Design review: a nanobody against yeast HMF1

The target is the protein HMF1 from budding yeast (Saccharomycetales). The modelled site takes in its N-terminal segment, a central patch of helices and loops, and its C-terminal tail.

Target sequence: MVQTVTWKDVEQQGNPLLSPAVKSNGHVFTSGCLGTDKNGKIPESLVEQTENAIRNLQKVLETSGSSLDKVLKVLLFISDASFVGEVNKVYGKYFKSKPSRSCVVVGFPNKAVKVEIECVAEFLPLSAKL

Starting nanobody (VHH): QVQLQESGGGLVQAGGSLRLSCAASGGTSGIVEMGWFRQAPGKEREFVAASMRKSSITYYADSVRGRFTISRDNAKNTVYLEMNSLKPEDTAVYYCAARARFPIDRTRYREIVFWGQGTQVTVSS

Predicted starting complex, target first:
Amino acid sequence: MVQTVTWKDVEQQGNPLLSPAVKSNGHVFTSGCLGTDKNGKIPESLVEQTENAIRNLQKVLETSGSSLDKVLKVLLFISDASFVGEVNKVYGKYFKSKPSRSCVVVGFPNKAVKVEIECVAEFLPLSAKL
Amino acid sequence: QVQLQESGGGLVQAGGSLRLSCAASGGTSGIVEMGWFRQAPGKEREFVAASMRKSSITYYADSVRGRFTISRDNAKNTVYLEMNSLKPEDTAVYYCAARARFPIDRTRYREIVFWGQGTQVTVSS
Repeated sequence: MVQTVTWKDVEQQGNPLLSPAVKSNGHVFTSGCLGTDKNGKIPESLVEQTENAIRNLQKVLETSGSSLDKVLKVLLFISDASFVGEVNKVYGKYFKSKPSRSCVVVGFPNKAVKVEIECVAEFLPLSAKL
Repeated sequence: QVQLQESGGGLVQAGGSLRLSCAASGGTSGIVEMGWFRQAPGKEREFVAASMRKSSITYYADSVRGRFTISRDNAKNTVYLEMNSLKPEDTAVYYCAARARFPIDRTRYREIVFWGQGTQVTVSS
């Protein structure tokens, strides 16, 4: 059974072409989260973008009934290879469960974007209990 | 500590309807999902339906899909089960359950499932 988390559920305007997450068979598949602050702005700081992106991902996961410690797979996108060290320092504070990950350098449509992160996570709904 | 109080059970003829309610009290801020299980005599407890607190997402067991509807009132911390087109095989004790999360640290949660005492639903032919 496939279920969609809506932009209203995560309290964001969103993009009408996609959902913040989709749930199926005990798994949550998130869209990419950018480093936007609560006003929708992308700060210049790499550290701030990284923290914001992970916190935005965390909100999507928690609204989906999951959490960061339930993440199985991460896709991490950065705009410059030189960012890896600082991004990893922030990342390690949040992903203590050490999920599987790919990190790749990409061009973003919006040049202000330095970091984007998405994941697959599990959740254990009541339907899976007993 | 979450406490769950069910109501609305009873005796009904096949084809009839019942509405169950479950009100949560205590430390309810951590509740992320509420729902219903049932247990017939001599059988294992089985999942019936559940509703997520912060989204429109609901889940149904195949045996009740299309006949039962779960809904919620988050302001009252209450979940409802509308049971229509009832069959004798729906006869069971219906238990409310709540899945709650309590933070361990900034990224992890302890999850606990709380249970009500149950309410009897009997469907006669």

Residues are numbered sequentially along each chain, without an antibody numbering scheme. All structures and effects on binding are computational predictions, and none has been measured. Each design is built on and compared with the baseline, the best design up to that point.

1. Arg101Lys/Arg106Asp is assessed as a predicted loss. In the baseline's CDR3, Arg101 lies against target Glu62 and hydrogen-bonds to the Ser66 backbone, while Arg106 bonds to target Tyr94 and, through its backbone, Gln58. Lysine keeps the charge with fewer hydrogen-bonding options, and aspartate reverses it. The variant cannot be placed reliably on the target, and neither substitution can be blamed alone.

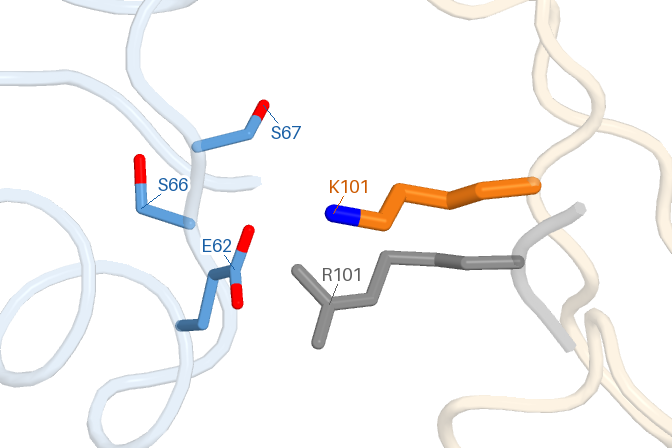
Arg101Lys, with the old side chain in gray, the new one in orange and target Glu62, Ser66 and Ser67 in blue. Here and below, any dashes link polar atoms that lie close in one sampled model; the text follows the consensus of the predictions, so the two can differ.

2. Under Glu33Tyr/Arg99Tyr, interaction with the target is expected to be strongly disfavoured. Glu33 in CDR1 and Arg99 in CDR3 both touch target Leu126, and they hydrogen-bond to the tail's backbone at Leu126 and Leu124, respectively. Two bulky rings may disrupt this arrangement, though the variant's position is too uncertain to tell.

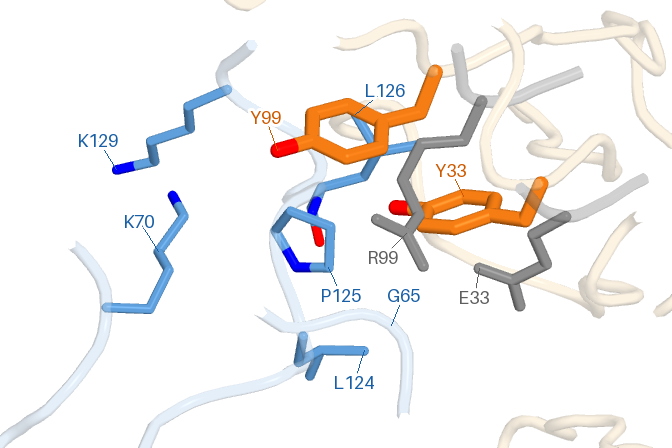
Glu33Tyr/Arg99Tyr with target Leu124, Pro125, Leu126 and Lys129.

3. According to the prediction, Tyr59Trp/Tyr109His makes the binder worse at holding the target. Tyr59 in CDR2 hydrogen-bonds to target Gln3 and Lys23 and rests on Pro125. Tyr109 in CDR3 bonds to target Glu62 and touches Ser67. Both substitutions remove a hydroxyl and change the ring size, but no dependable model shows the new contacts.

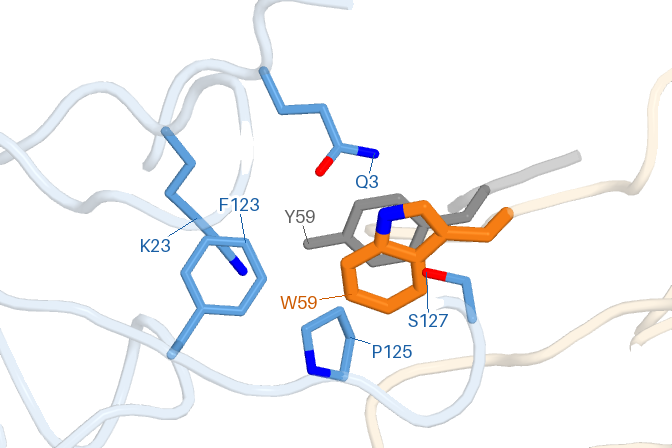
Tyr59Trp with target Gln3, Lys23 and Pro125.

4. For Met52Tyr/Ser56Asn/Arg101Val, the computed verdict is a large loss. In CDR2, Met52 only grazes target Lys23 and Thr63 to Gly65, as Ser56 does target Asp9. Valine cannot reproduce Arg101's hydrogen bond to the target backbone, and the larger CDR2 residues might crowd the interface. Without a reliable placement, both explanations are conjecture.

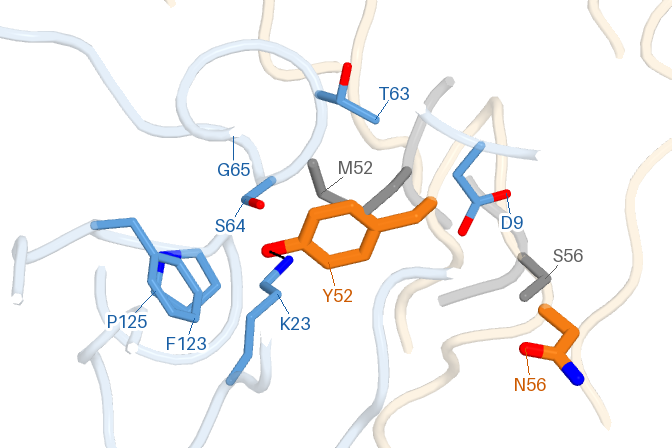
Met52Tyr/Ser56Asn with target Asp9, Lys23, Thr63, Ser64 and Gly65.

5. With Arg108Ile/Tyr109Lys, binding is predicted to be disfavoured. Binder Arg108 lies against target Asp69, and Tyr109 against target Glu62 and Ser67. Isoleucine would put a hydrophobic branch beside an acid, which may suit it poorly, but the new contacts are unresolved.

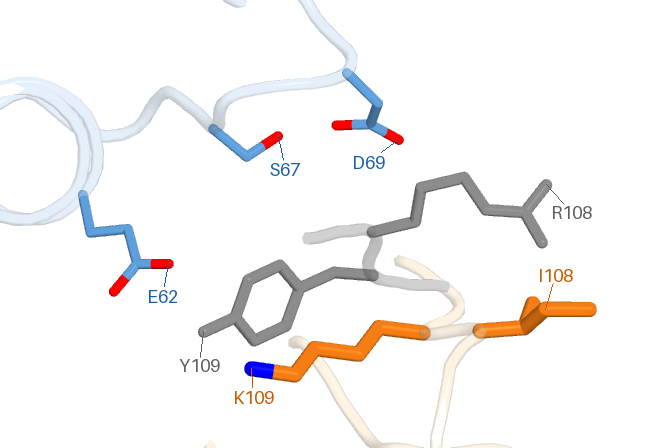
Arg108Ile/Tyr109Lys laid onto the baseline's pose, with target Glu62, Ser67 and Asp69.

6. As modelled, Gly35Arg/Ala50Gln/Ser55Thr weakens the binder's hold. Binder Ala50 contacts target Leu126, which Gly35 just reaches, while binder Ser55 meets target Asp9. Long side chains at 35 and 50 plausibly take up the room the leucine needs, although the variant has no trustworthy placement. The starting nanobody remains the baseline.

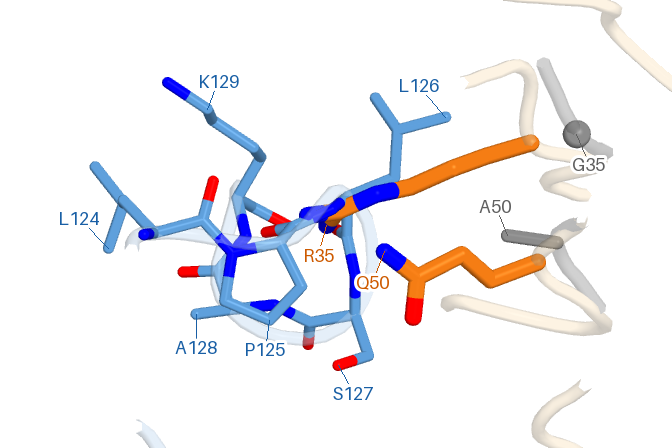
Gly35Arg/Ala50Gln laid onto the baseline's pose, with target Leu124 through Lys129.

7. Arg99Gln/Thr107Val is assessed as a predicted gain. Gln99 gives up arginine's bond to the target Leu124 backbone, keeps Leu126 and reaches Lys129. Val107 meets target Leu68 and Tyr94 as threonine did. Binder Glu111 gains salt bridges to target Lys70 and Lys129, while binder Phe47 and Arg101 lose their packing against Leu126 and Glu62, respectively. Less positive charge near Lys129 could help, as could a nonpolar partner for Leu68. Both substitutions enter the baseline.

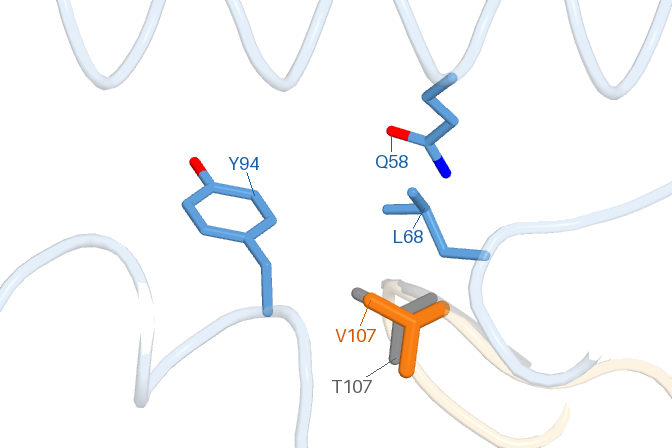
Thr107Val with target Gln58, Leu68 and Tyr94.

8. Under Ser55Ala/Arg106Asp/Arg108Gly, interaction is expected to be favoured. Asp106 keeps the backbone hydrogen bond to target Gln58 but loses Tyr94. Ala55 and Gly108 retain only slight contact with target Asp9 and Asp69, and binder Met52 settles against target Ser64. These mostly thinner contacts do not explain the gain, which may reflect a less positive or more flexible CDR3. All three are carried forward.

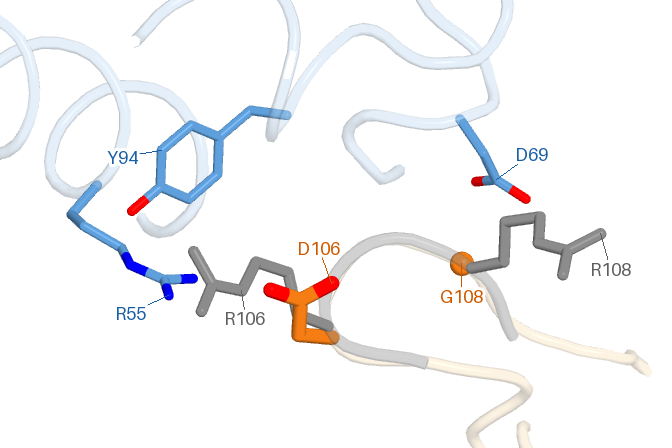
Arg106Asp/Arg108Gly with target Arg55, Asp69 and Tyr94.

9. According to the prediction, Tyr59Phe/Ile104Val leaves the binder worse at holding the target. Phe59 rests on target Gln3 but lacks tyrosine's hydrogen bond to Lys23, and framework Phe37 loses target Lys129. Neither residue at binder position 104 makes steady contact, so the missing hydroxyl is the likelier cause, though it is not isolated.

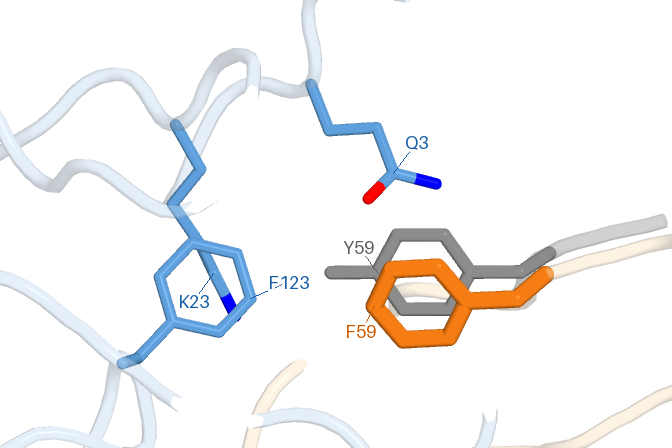
Tyr59Phe with target Gln3, Lys23 and Phe123.

10. For Tyr109Gly/Glu111His, the computed verdict is a gain. Tyrosine's contacts with target Glu62 and Ser67 give way to hydrogen bonds from the Gly109 backbone to target Asp69 and Lys70. Glu111 only skims target Lys70 and Lys129 in this baseline, whereas His111 bonds to the target Gly65 backbone and lies against Phe123. Binder Val32 also gains Gly65 and Phe123, though Phe37, Met52 and Thr58 shed contacts. Removing the tyrosine ring may let CDR3 sit closer. The pair joins the baseline.

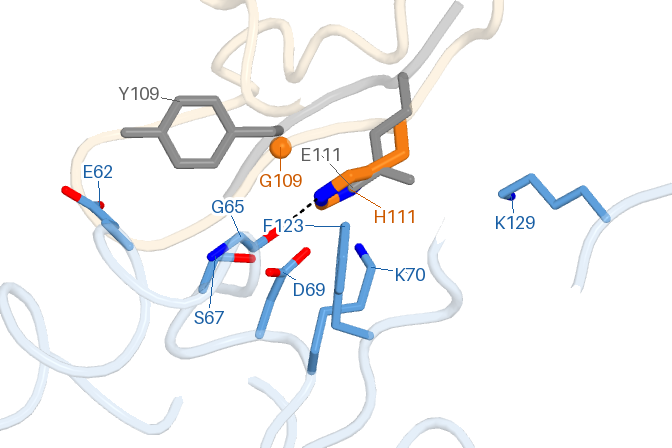
Tyr109Gly/Glu111His with target Glu62, Gly65, Asp69, Lys70 and Phe123.

11. With Gln99Ile/Arg101Gln, binding is predicted to be strongly disfavoured. In the current baseline, Gln99 bonds to the target Leu124 backbone and touches Phe123 and Leu126, while Ile99 offers only nonpolar contact with Pro125 and Leu126. Arg101 now forms a salt bridge with target Glu62, whereas Gln101 merely brushes Ser66 and Ser67. Losing these polar anchors together probably accounts for the drop.

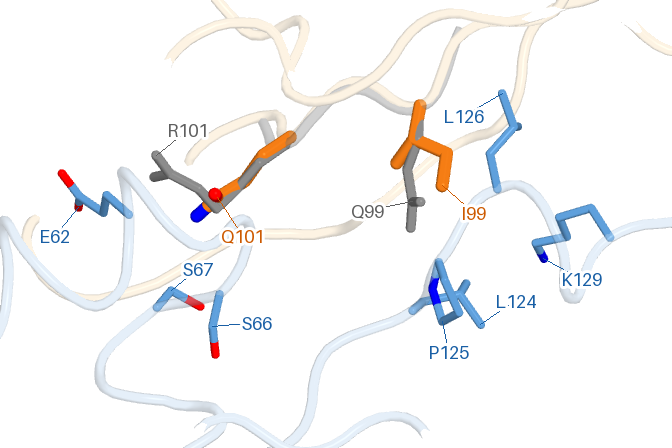
Gln99Ile/Arg101Gln with target Glu62, Ser67, Leu124 and Leu126.

12. As modelled, Thr58Ile/Tyr59Arg makes the binder far worse at holding the target. Position 58 hardly reaches target Gln3 either way. Tyr59 lies across target Gln3, Pro125 and Ser127, but Arg59 makes only glancing contact, and binder Glu33, Phe37 and Phe47 lose contacts with the tail. A flexible, charged chain seems a poor replacement for the flat ring.

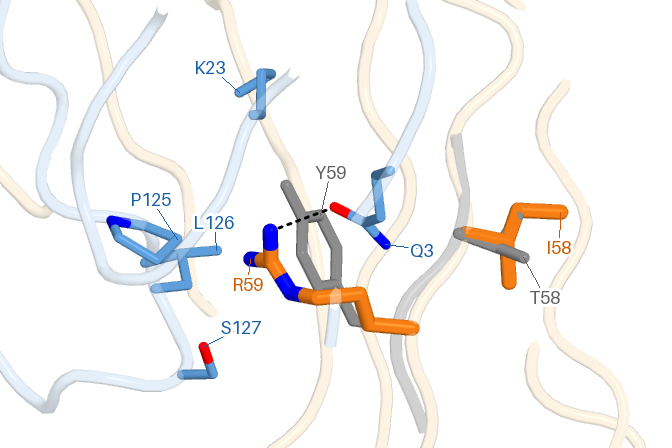
Thr58Ile/Tyr59Arg with target Gln3, Pro125 and Ser127.

13. Ala55Val/Asp106Asn/Gly109Met is assessed as a large predicted loss. Val55 makes fuller contact with target Asp9 and Thr63, but binder Lys54 and Ser56 lose contacts there. The baseline's salt bridge from Asp106 to target Lys96 becomes a hydrogen bond. Met109 touches target Glu62 and Ser67, much as tyrosine did, and loses the backbone bonds to Asp69 and Lys70. Any of the three could contribute.

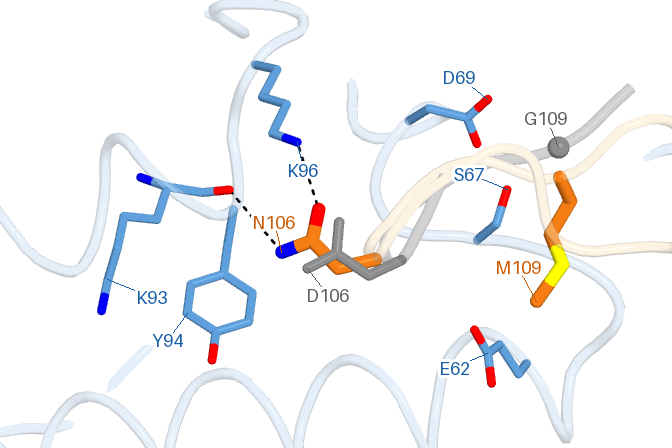
Asp106Asn/Gly109Met with target Glu62, Ser67, Asp69 and Lys96.

14. Under Ala50Glu/Val113Phe, interaction is expected to be heavily disfavoured. Glu50 keeps alanine's contact with target Leu126 and adds a bond to its backbone, while Phe113 meets target Leu126 and Lys129 as valine did. However, binder Met52, Tyr59 and Gln99 lose contacts along the tail, suggesting that the added bulk unseats it.

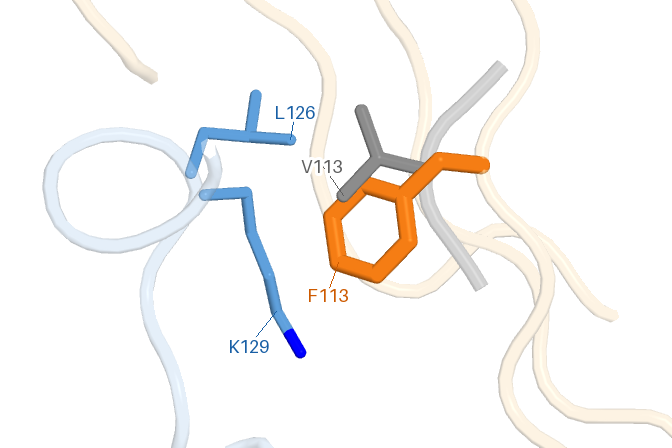
Val113Phe with target Leu126 and Lys129.

15. According to the prediction, Ala55Asn/Ile57His weakens the binder's hold. Asn55 turns alanine's marginal contacts into packing against target Asp9 and a bond to the Thr63 backbone. His57 keeps target Gln3, adds Val5, and bonds to Lys23 and the Thr4 backbone. Meanwhile, binder Val32 and Met52 lose target Phe123, so gains at the edge may come at the centre's expense.

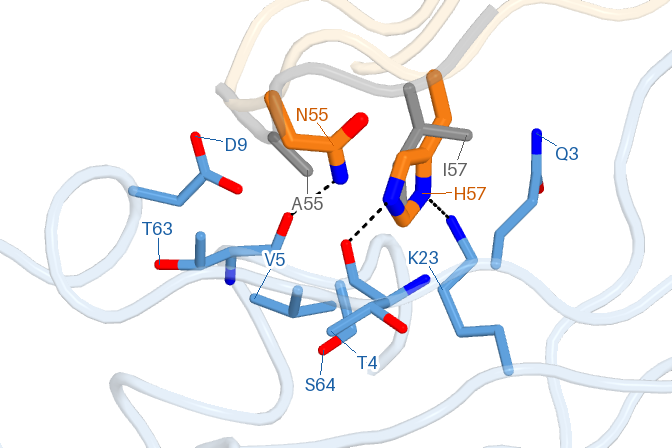
Ala55Asn/Ile57His with target Gln3, Thr4, Val5, Asp9, Lys23 and Thr63.

The best overall is design 10, which carries Ser55Ala/Arg99Gln/Arg106Asp/Thr107Val/Arg108Gly/Tyr109Gly/Glu111His. It is predicted to be far better than the starting nanobody, and its interface is modelled with confidence.

Final sequence: QVQLQESGGGLVQAGGSLRLSCAASGGTSGIVEMGWFRQAPGKEREFVAASMRKASITYYADSVRGRFTISRDNAKNTVYLEMNSLKPEDTAVYYCAAQARFPIDDVGGRHIVFWGQGTQVTVSS

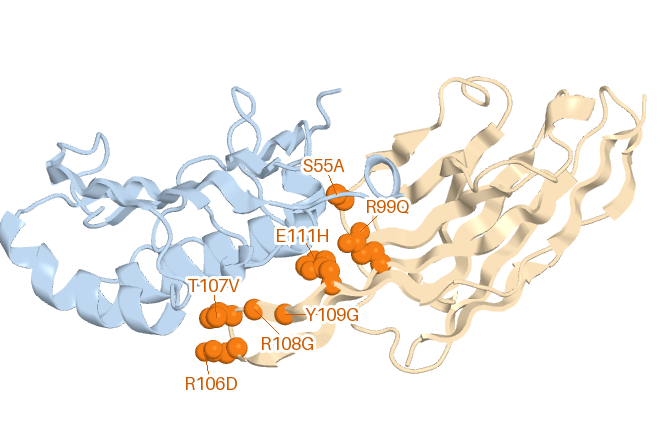
The whole final complex, with the target in pale blue, the binder in pale orange and side chains that differ from the start as orange spheres.

The predictions favour a binder that cradles the target's tail, especially Leu126. That cradle combines small Ala50 and Ala97, aromatic Phe37 and Phe47, and compact Val113, with polar Glu33 and Gln99 bonding to the tail's backbone. Binder Tyr59 covers target Gln3 and Pro125, while binder Val32, Met52 and His111 surround target Phe123.

In CDR3, the predictions favour positive Arg101 opposite target Glu62, acids at 105 and 106 opposite target Lys96, and nonpolar Val107 against target Leu68 and Tyr94. Glycines at 108 and 109 appear to let the backbone approach target Asp69 and Lys70.

The models argue against adding bulk around target Leu126, replacing binder Tyr59 or Arg101, or trading contact with target Phe123 for peripheral bonds. Because every design changes several residues, these preferences for individual positions remain inferences.